# Substitutions in a minibinder against POP5

The target was ribonuclease P/MRP protein subunit POP5 from Chlorophyta.

Target sequence: MVRFKNRYLLLEVVWKDGKSDSTVGEDQLLSAFRESLGLNFGDVGRGVAAQSLQVKYFNPLTNLCIIRCSRDSYRQVWCAITLISEIRKRTVMLRMIHLGGSVRTCQTSALKYNLSVIKDFEPYLGEQYTQEVAAIKRRIQALDL

Starting binder sequence: NIIDEVEEFLEKKEKEEELSKEYKENIKILKKILKFYRKLEGLYVFDDRIYKQLIFMIKILLF

In silico complex, binder last:
């Protein structure tokens, strides 16, 4: 009996200019990830690694992304994603914040990361801080598996 | 500088005897990423994240 296992990667998308780009979504990220896999790993990247790759979550306001890939290819996926230098002609850096076997641990890690980042803005957000924290929690917890 | 320290560390590890095939491949991946990060160094918004990512990658891939 074959058991199929996946890995979930929590990624941060960091734009050099700091500006959000509403035209970049899950489809554009997936396309960029698959392209980099092909460029850096050839037919293996285009085949097994790219076919198992799914973007499960992306919030363009927080720039957090959760992807699912196979246990056997996560190192290639991680490497290929790290080597991306631009999306839609904008300079970008992607990094992995958390590697896990389930969406739940990625959700927990995403929440902790978002809360640590938004805490630096609490003096500037004022009353909106509580609302933004609640919105972050709600969006992360709504991820579908 | 952290990138120089990581490069020296990887070169030392690569010269160790009785390394598994997987460990050698992980060193190759890290060296490729390190070379890429040297090109990004100096873009202020990225520098702290580069260092955190290198440390995290070493922990996951080599330990």
């Amino acid at each position: 009996m074959v058991r199929f296992k996946n890995r979930y990667l929590l990624l941060e998308v960091v734009w050099k200019d700091g500006k959000s780009d509403s035209t970049v979504g899950e489809d554009q990220l997936l396309s960029a990830f698959r392209e980099s896999l092909g460029l850096n790993f050839g037919d293996v990247g285009r085949g097994v690694a790219a076919q198992s790759l799914q973007v499960k979550y992306f919030n363009p306001l927080t720039n957090l992304c959760i992807i699912r890939c196979s246990r056997d290819s996560y190192r290639q996926v991680w490497c290929a994603i790290t080597l991306i230098s631009e999306i839609r002609k904008r300079t970008v850096m992607l990094r992995m914040i958390h590697l896990g076997g389930s969406v739940r641990t990625c959700q927990t890690s995403a929440l902790k990361y978002n809360l640590s980042v938004i805490k630096d803005f609490e003096p500037y957000l004022g009353e909106q801080y509580t609302q933004e924290v609640a919105a972050i929690k709600r969006r992360i917890q709504a991820l579908d598996l | 500088n952290i990138i120089d320290e990581v490069e020296e560390f990887l070169e030392k590890k690569e010269k160790e005897e009785e390394l598994s095939k997987e460990y050698k491949e992980n060193i190759k991946i890290l060296k490729k990423i390190l070379k890429f990060y040297r090109k990004l160094e100096g873009l202020y918004v990225f520098d702290d994240r580069i260092y955190k990512q290198l440390i995290f990658m070493i922990k996951i891939l080599l330990f």

Nothing here was measured; every structure and outcome is a computed prediction.

## Trial 1: I33G

Binder Ile33, in helix 2, rested against target Cys79 and Thr82. The predicted verdict on I33G was a severely impaired binder. No reliable binding pose emerged, probably because glycine removed hydrophobic packing and made the helix less stable.

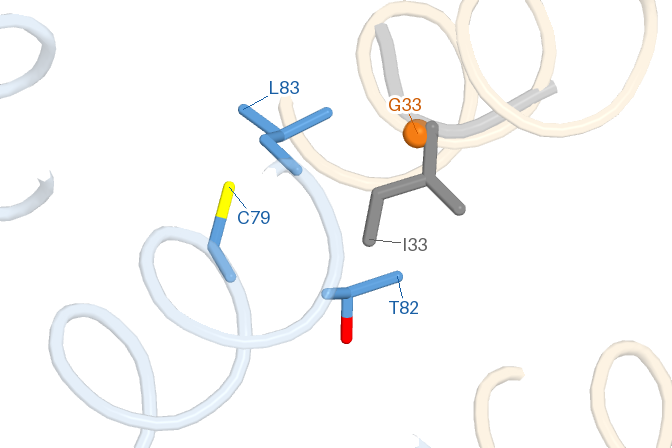
I33G overlaid on the parent's pose near target Cys79, Thr82 and Leu83, with the old side chain gray, the new residue orange and target residues blue. Here and below, any dashes link polar atoms that lie close in one sampled model; the text counts only contacts that most of the models share.

## Trial 2: L61F

Binder Leu61, in helix 3, touched target Arg75. Compared with the parent sequence, L61F was predicted to enhance affinity, and it was carried forward. Phe61 reached target Trp78 as well as Arg75, suggesting that the broader ring covered this surface better.

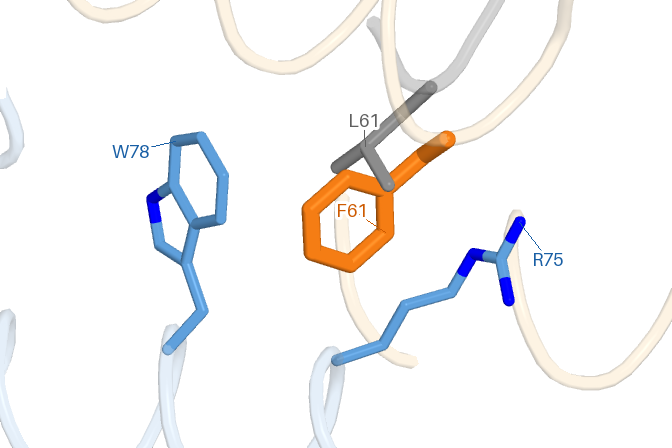
L61F beside target Arg75 and Trp78.

## Trial 3: F36Y

F36Y added a hydroxyl to binder Phe36, which lay against target Leu83. The modelled grip loosened. Tyr36 still met Leu83, so its contacts offered no clear explanation.

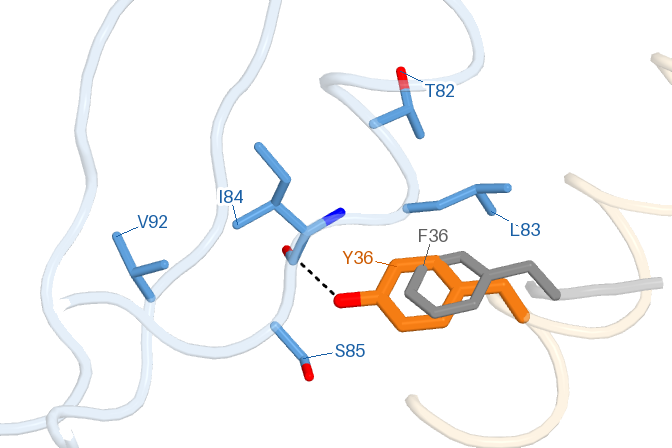
F36Y near target Thr82, Leu83 and Ser85.

## Trial 4: Q53I

Binder Gln53, in helix 3, touched target Met96 and hydrogen-bonded to its backbone. The computed verdict on Q53I was a greatly impaired binder. The variant could not be placed with confidence, plausibly because an isoleucine side chain cannot supply that bond.

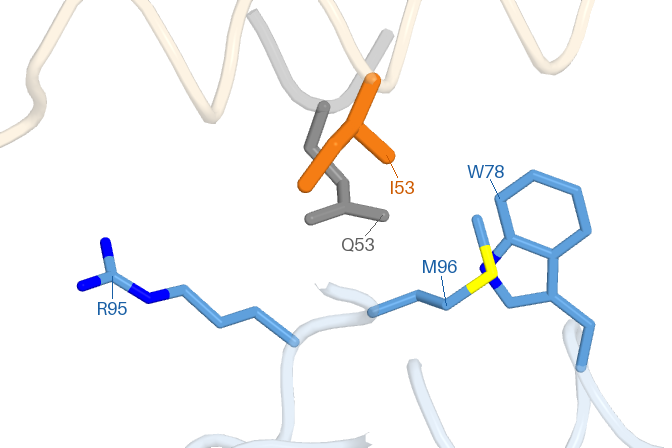
Q53I with target Trp78, Arg95 and Met96.

## Trial 5: Y37A

Binder Tyr37, in helix 2, leaned on target Thr82. Y37A was predicted to reduce affinity sharply. Ala37 made no lasting target contact, and its methyl group was presumably too short to fill the ring's space.

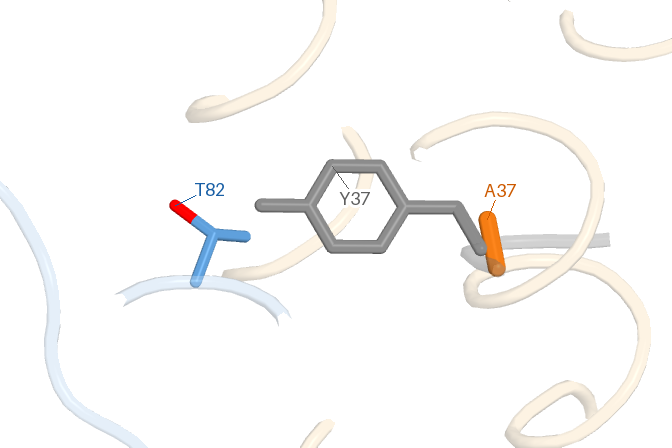
Y37A beside target Thr82.

## Trial 6: M57I

M57I altered binder Met57, a helix 3 residue touching target Trp78. The predicted hold weakened. Ile57 kept that contact, while binder Lys32 shifted from target Leu83 to Phe41. A branched side chain may have fitted less easily than flexible methionine.

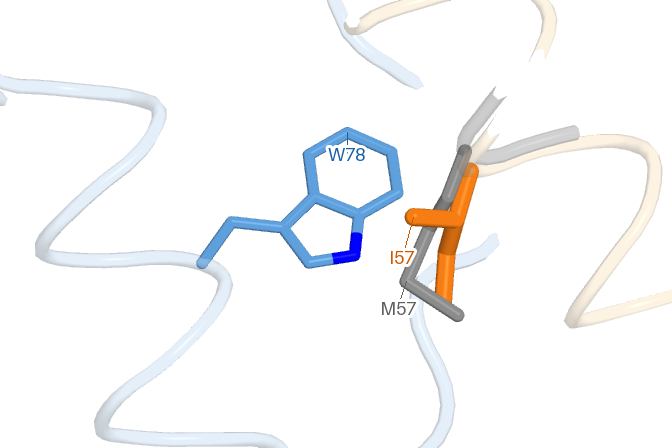
M57I beside target Trp78.

## Trial 7: I33A/Y37F

In the parent sequence, Ile33 touched target Cys79 and Tyr37 touched target Thr82. I33A/Y37F was computed to be a much poorer binder. Phe37 still met Thr82, but Ala33 only grazed target Cys79 and Leu83. Lost bulk at position 33 was a plausible cause, though it could not be separated from the missing hydroxyl at 37.

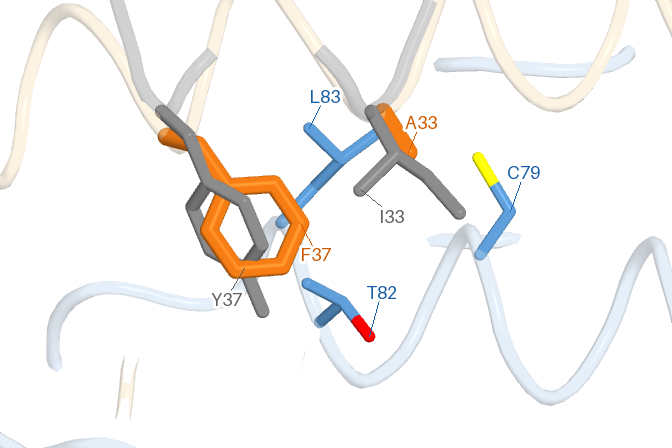
I33A/Y37F with target Cys79, Thr82 and Leu83.

## Trial 8: Q53N

Q53N shortened binder Gln53, the partner of the target Met96 backbone, by one methylene. The substitution was predicted to enhance affinity and joined the parent sequence. Asn53 kept the backbone bond, added hydrogen bonds to target Trp78 and Thr82, and touched Arg95. The shorter chain apparently placed its amide better among these polar groups.

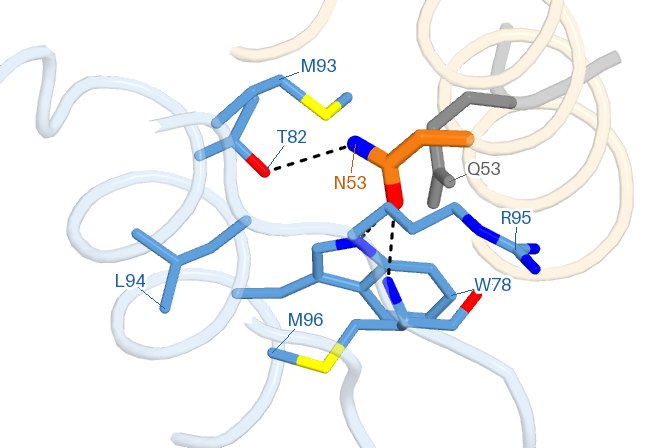
Q53N among target Trp78, Thr82, Arg95 and Met96.

## Trial 9: Y37R

Y37R replaced the binder ring resting on target Thr82 with a flexible, charged side chain. The modelled grip loosened drastically, and no dependable pose remained. Together with Y37A, this suggested that the site needed aromatic bulk, for which length alone was no substitute.

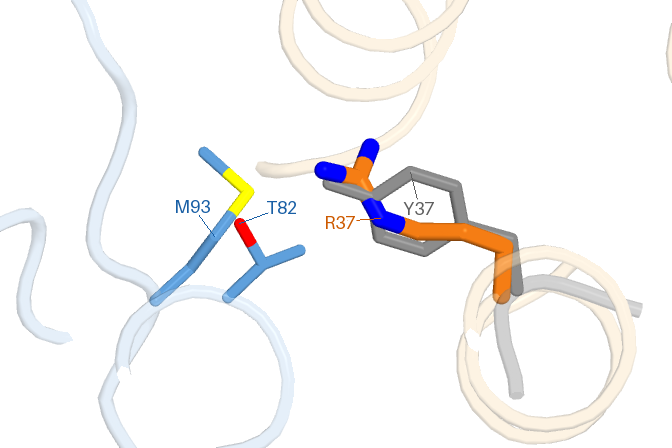
Y37R near target Thr82 and Met93.

## Trial 10: K52H/F61L

Binder Lys52 only brushed target Arg95, whereas Phe61 lay against target Arg75 and Trp78. The predicted verdict on K52H/F61L was a severely impaired binder. His52 stayed peripheral, and Leu61 lost Trp78. Given trial 2, the return to leucine probably contributed, although histidine may have added to the cost.

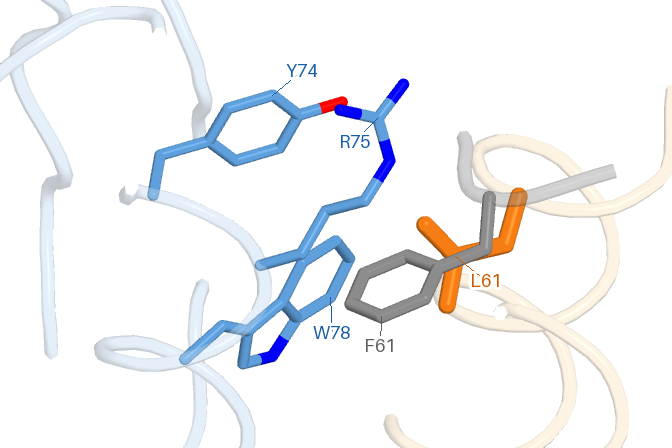
F61L with target Tyr74, Arg75 and Trp78.

## Trial 11: F61Y

F61Y put a hydroxyl on the binder ring that contacted target Arg75 and Trp78. Predicted affinity fell far below that of the parent sequence. Tyr61 hydrogen-bonded to the Arg75 backbone but lost Trp78, and binder Glu22 lost its salt bridge to Arg75. Satisfying the hydroxyl may have pulled the ring out of a more valuable packing arrangement.

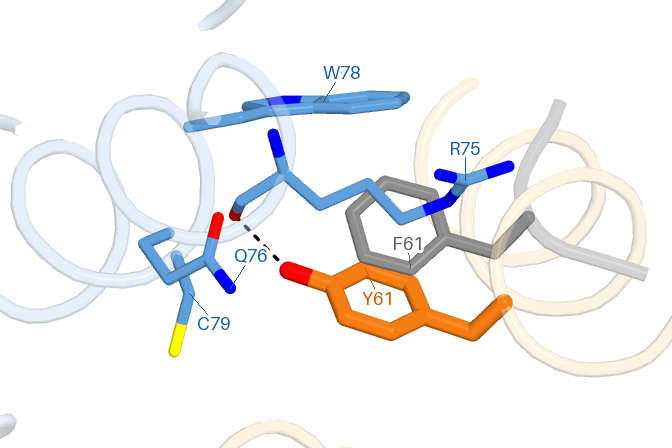
F61Y near target Arg75, Gln76, Trp78 and Cys79.

## Trial 12: Y44D/F56L

Binder loop residue Tyr44 touched target Lys16 and Thr91, while Phe56 in helix 3 spanned target Trp78, Met96, Ile97 and His98. Y44D/F56L loosened the computed grip. Asp44 found no stable partner, despite a charge complementary to Lys16, and Leu56 kept only Trp78 and Met96. The loss of either ring could have been responsible.

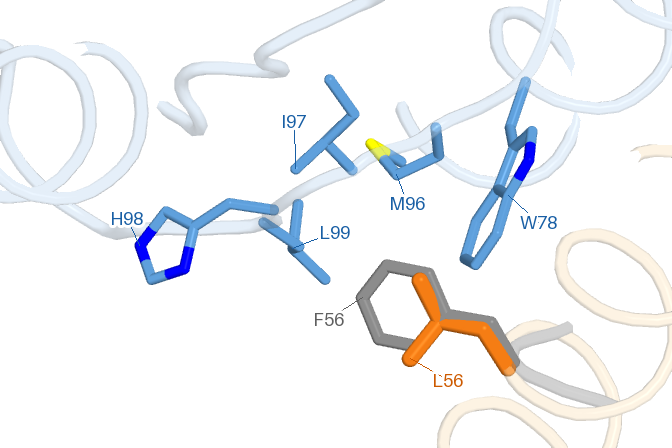
F56L with target Trp78, Met96, Ile97 and His98.

## Trial 13: I29L/I33V

In binder helix 2, Ile29 touched target Cys79, and Ile33 touched target Cys79, Thr82 and Leu83. The predicted verdict on I29L/I33V was an improved binder, and both substitutions were kept. Leu29 extended its contacts to target Phe41 and Arg75, Val33 retained Cys79 and Thr82, and binder Met57 gained Cys79. Leucine's different branching and valine's smaller bulk may have seated the helices better, but neither was tested alone.

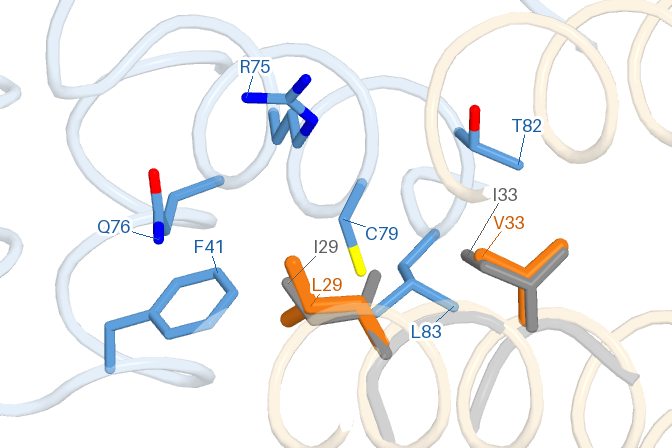
I29L/I33V among target Phe41, Arg75, Cys79, Thr82 and Leu83.

## Trial 14: L43I

Binder Leu43, in helix 2, had no persistent target contact. L43I was predicted to preserve affinity, and the parent sequence was retained. Ile43 also stayed off the target, which probably explained the tolerance.

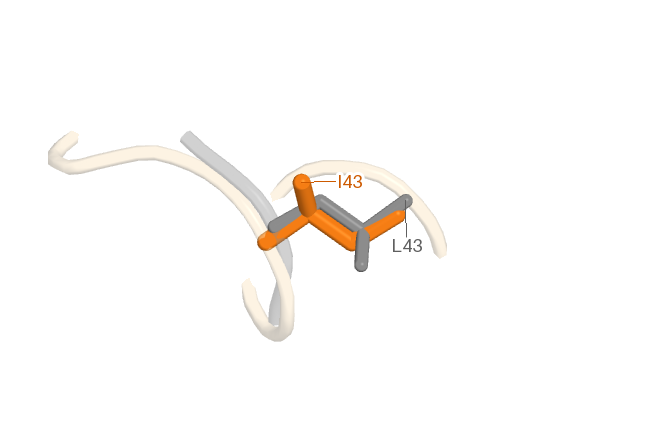
L43I, with no target residue close enough to draw.

## Trial 15: F36I/R49Y

Binder Phe36 touched target Leu83 and Ser85. Binder Arg49 formed a salt bridge with target Glu12 and lay across Val14, Met93 and the like-charged Arg95. F36I/R49Y greatly weakened the modelled hold. Ile36 kept only Leu83. Tyr49 gained a hydrogen bond to the target Met96 backbone but gave up Glu12 and Val14, and binder Asn53 lost its bond to target Thr82. These combined losses seemingly outweighed any relief of charge repulsion.

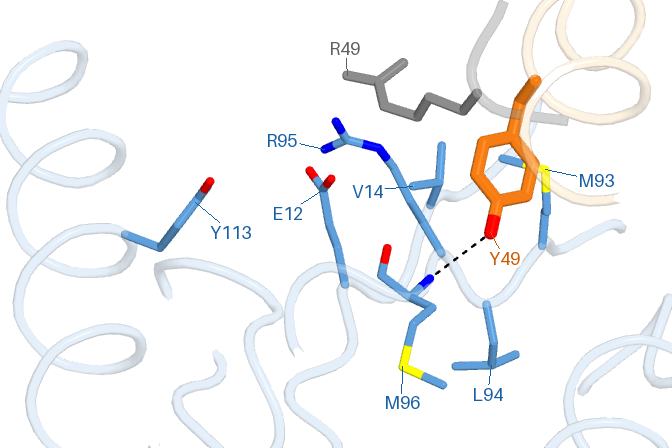
R49Y with target Glu12, Val14, Met93, Arg95 and Met96.

## Trial 16: Y44F/N53Q

Binder Tyr44 now only skimmed target Lys16 and Thr91, while Asn53 hydrogen-bonded to target Trp78, Thr82 and the Met96 backbone. The computed verdict on Y44F/N53Q was a greatly impaired binder. Phe44 spread across target Val14, Lys16 and Thr91 through Met93, but Gln53 lost the bonds to Trp78 and Thr82. Their loss, in line with trial 8, probably mattered more than the added loop packing.

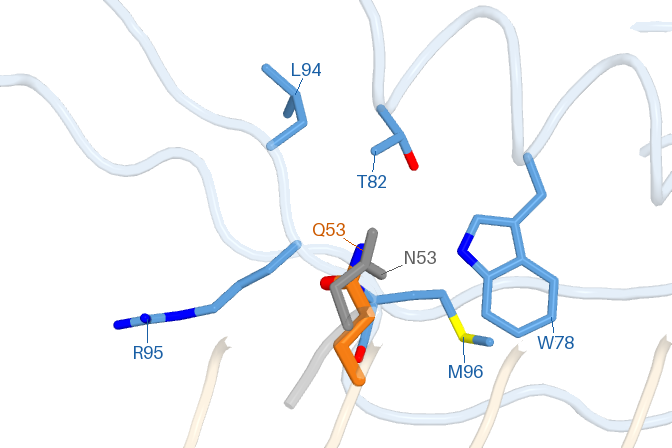
N53Q near target Trp78, Thr82, Arg95 and Met96.

## Trial 17: G42N

Binder Gly42, in helix 2, made no lasting contact with the target. G42N left predicted affinity about the same and was not adopted. Asn42 found no target partner either, as might be expected away from the interface.

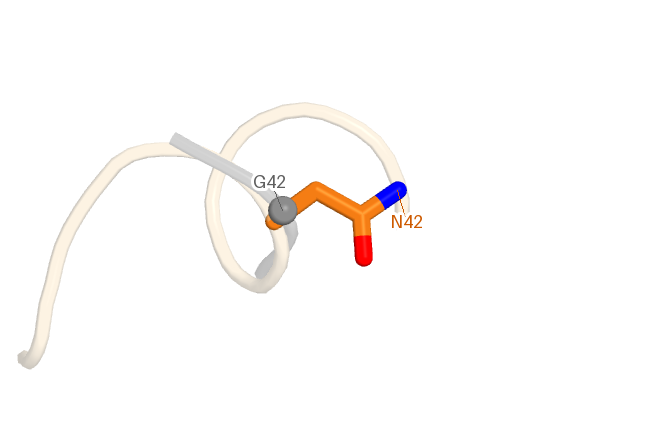
G42N, with no target residue within drawing range.

## Trial 18: V33W

V33W enlarged binder Val33, which sat against target Cys79 and Thr82. The predicted grip loosened severely, leaving no credible pose. The indole was probably too large for a space that accommodated valine or isoleucine.

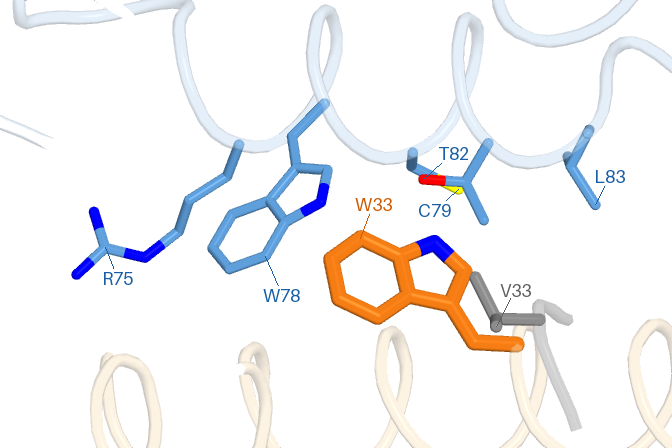
V33W near target Trp78, Cys79, Thr82 and Leu83.

## Final design: I29L/I33V/Q53N/L61F

The best design carried I29L/I33V/Q53N/L61F. It was predicted to bind far better than the starting sequence, and its interface was modelled with confidence.

Final binder sequence: NIIDEVEEFLEKKEKEEELSKEYKENIKLLKKVLKFYRKLEGLYVFDDRIYKNLIFMIKIFLF

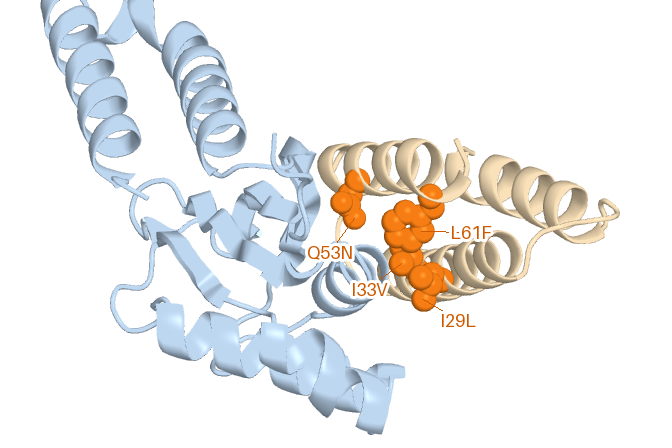
The final complex, with the target pale blue, the binder pale orange and side chains that differ from the start as orange spheres.

## What the predictions favored

Along binder helix 2, the predictions favored aliphatic side chains against target Cys79 and Thr82, with Leu29 and Val33 the best pair tried. Position 33 appeared to need moderate bulk, as both glycine and tryptophan fared very poorly. Binder Phe36 against target Leu83 and binder Tyr37 against target Thr82 were best left alone.

On helix 3, they favored the short amide of Asn53, which hydrogen-bonded to target Trp78, Thr82 and the Met96 backbone. Binder Phe56, Met57, Ile60 and Phe61 surrounded Trp78 with hydrophobic surface. Salt bridges from binder Glu22 to target Arg75 and from binder Arg49 to target Glu12 flanked this core, though neither was tested in isolation.

The predictions argued against hydroxyls on the rings at binder positions 36 and 61, alanine or arginine at 37, and isoleucine at 53 or 57. Substitutions at 42 and 43 made little difference. Variants that gained a hydrogen bond or loop contact while giving up interactions with target Trp78 or Thr82 were predicted to bind worse.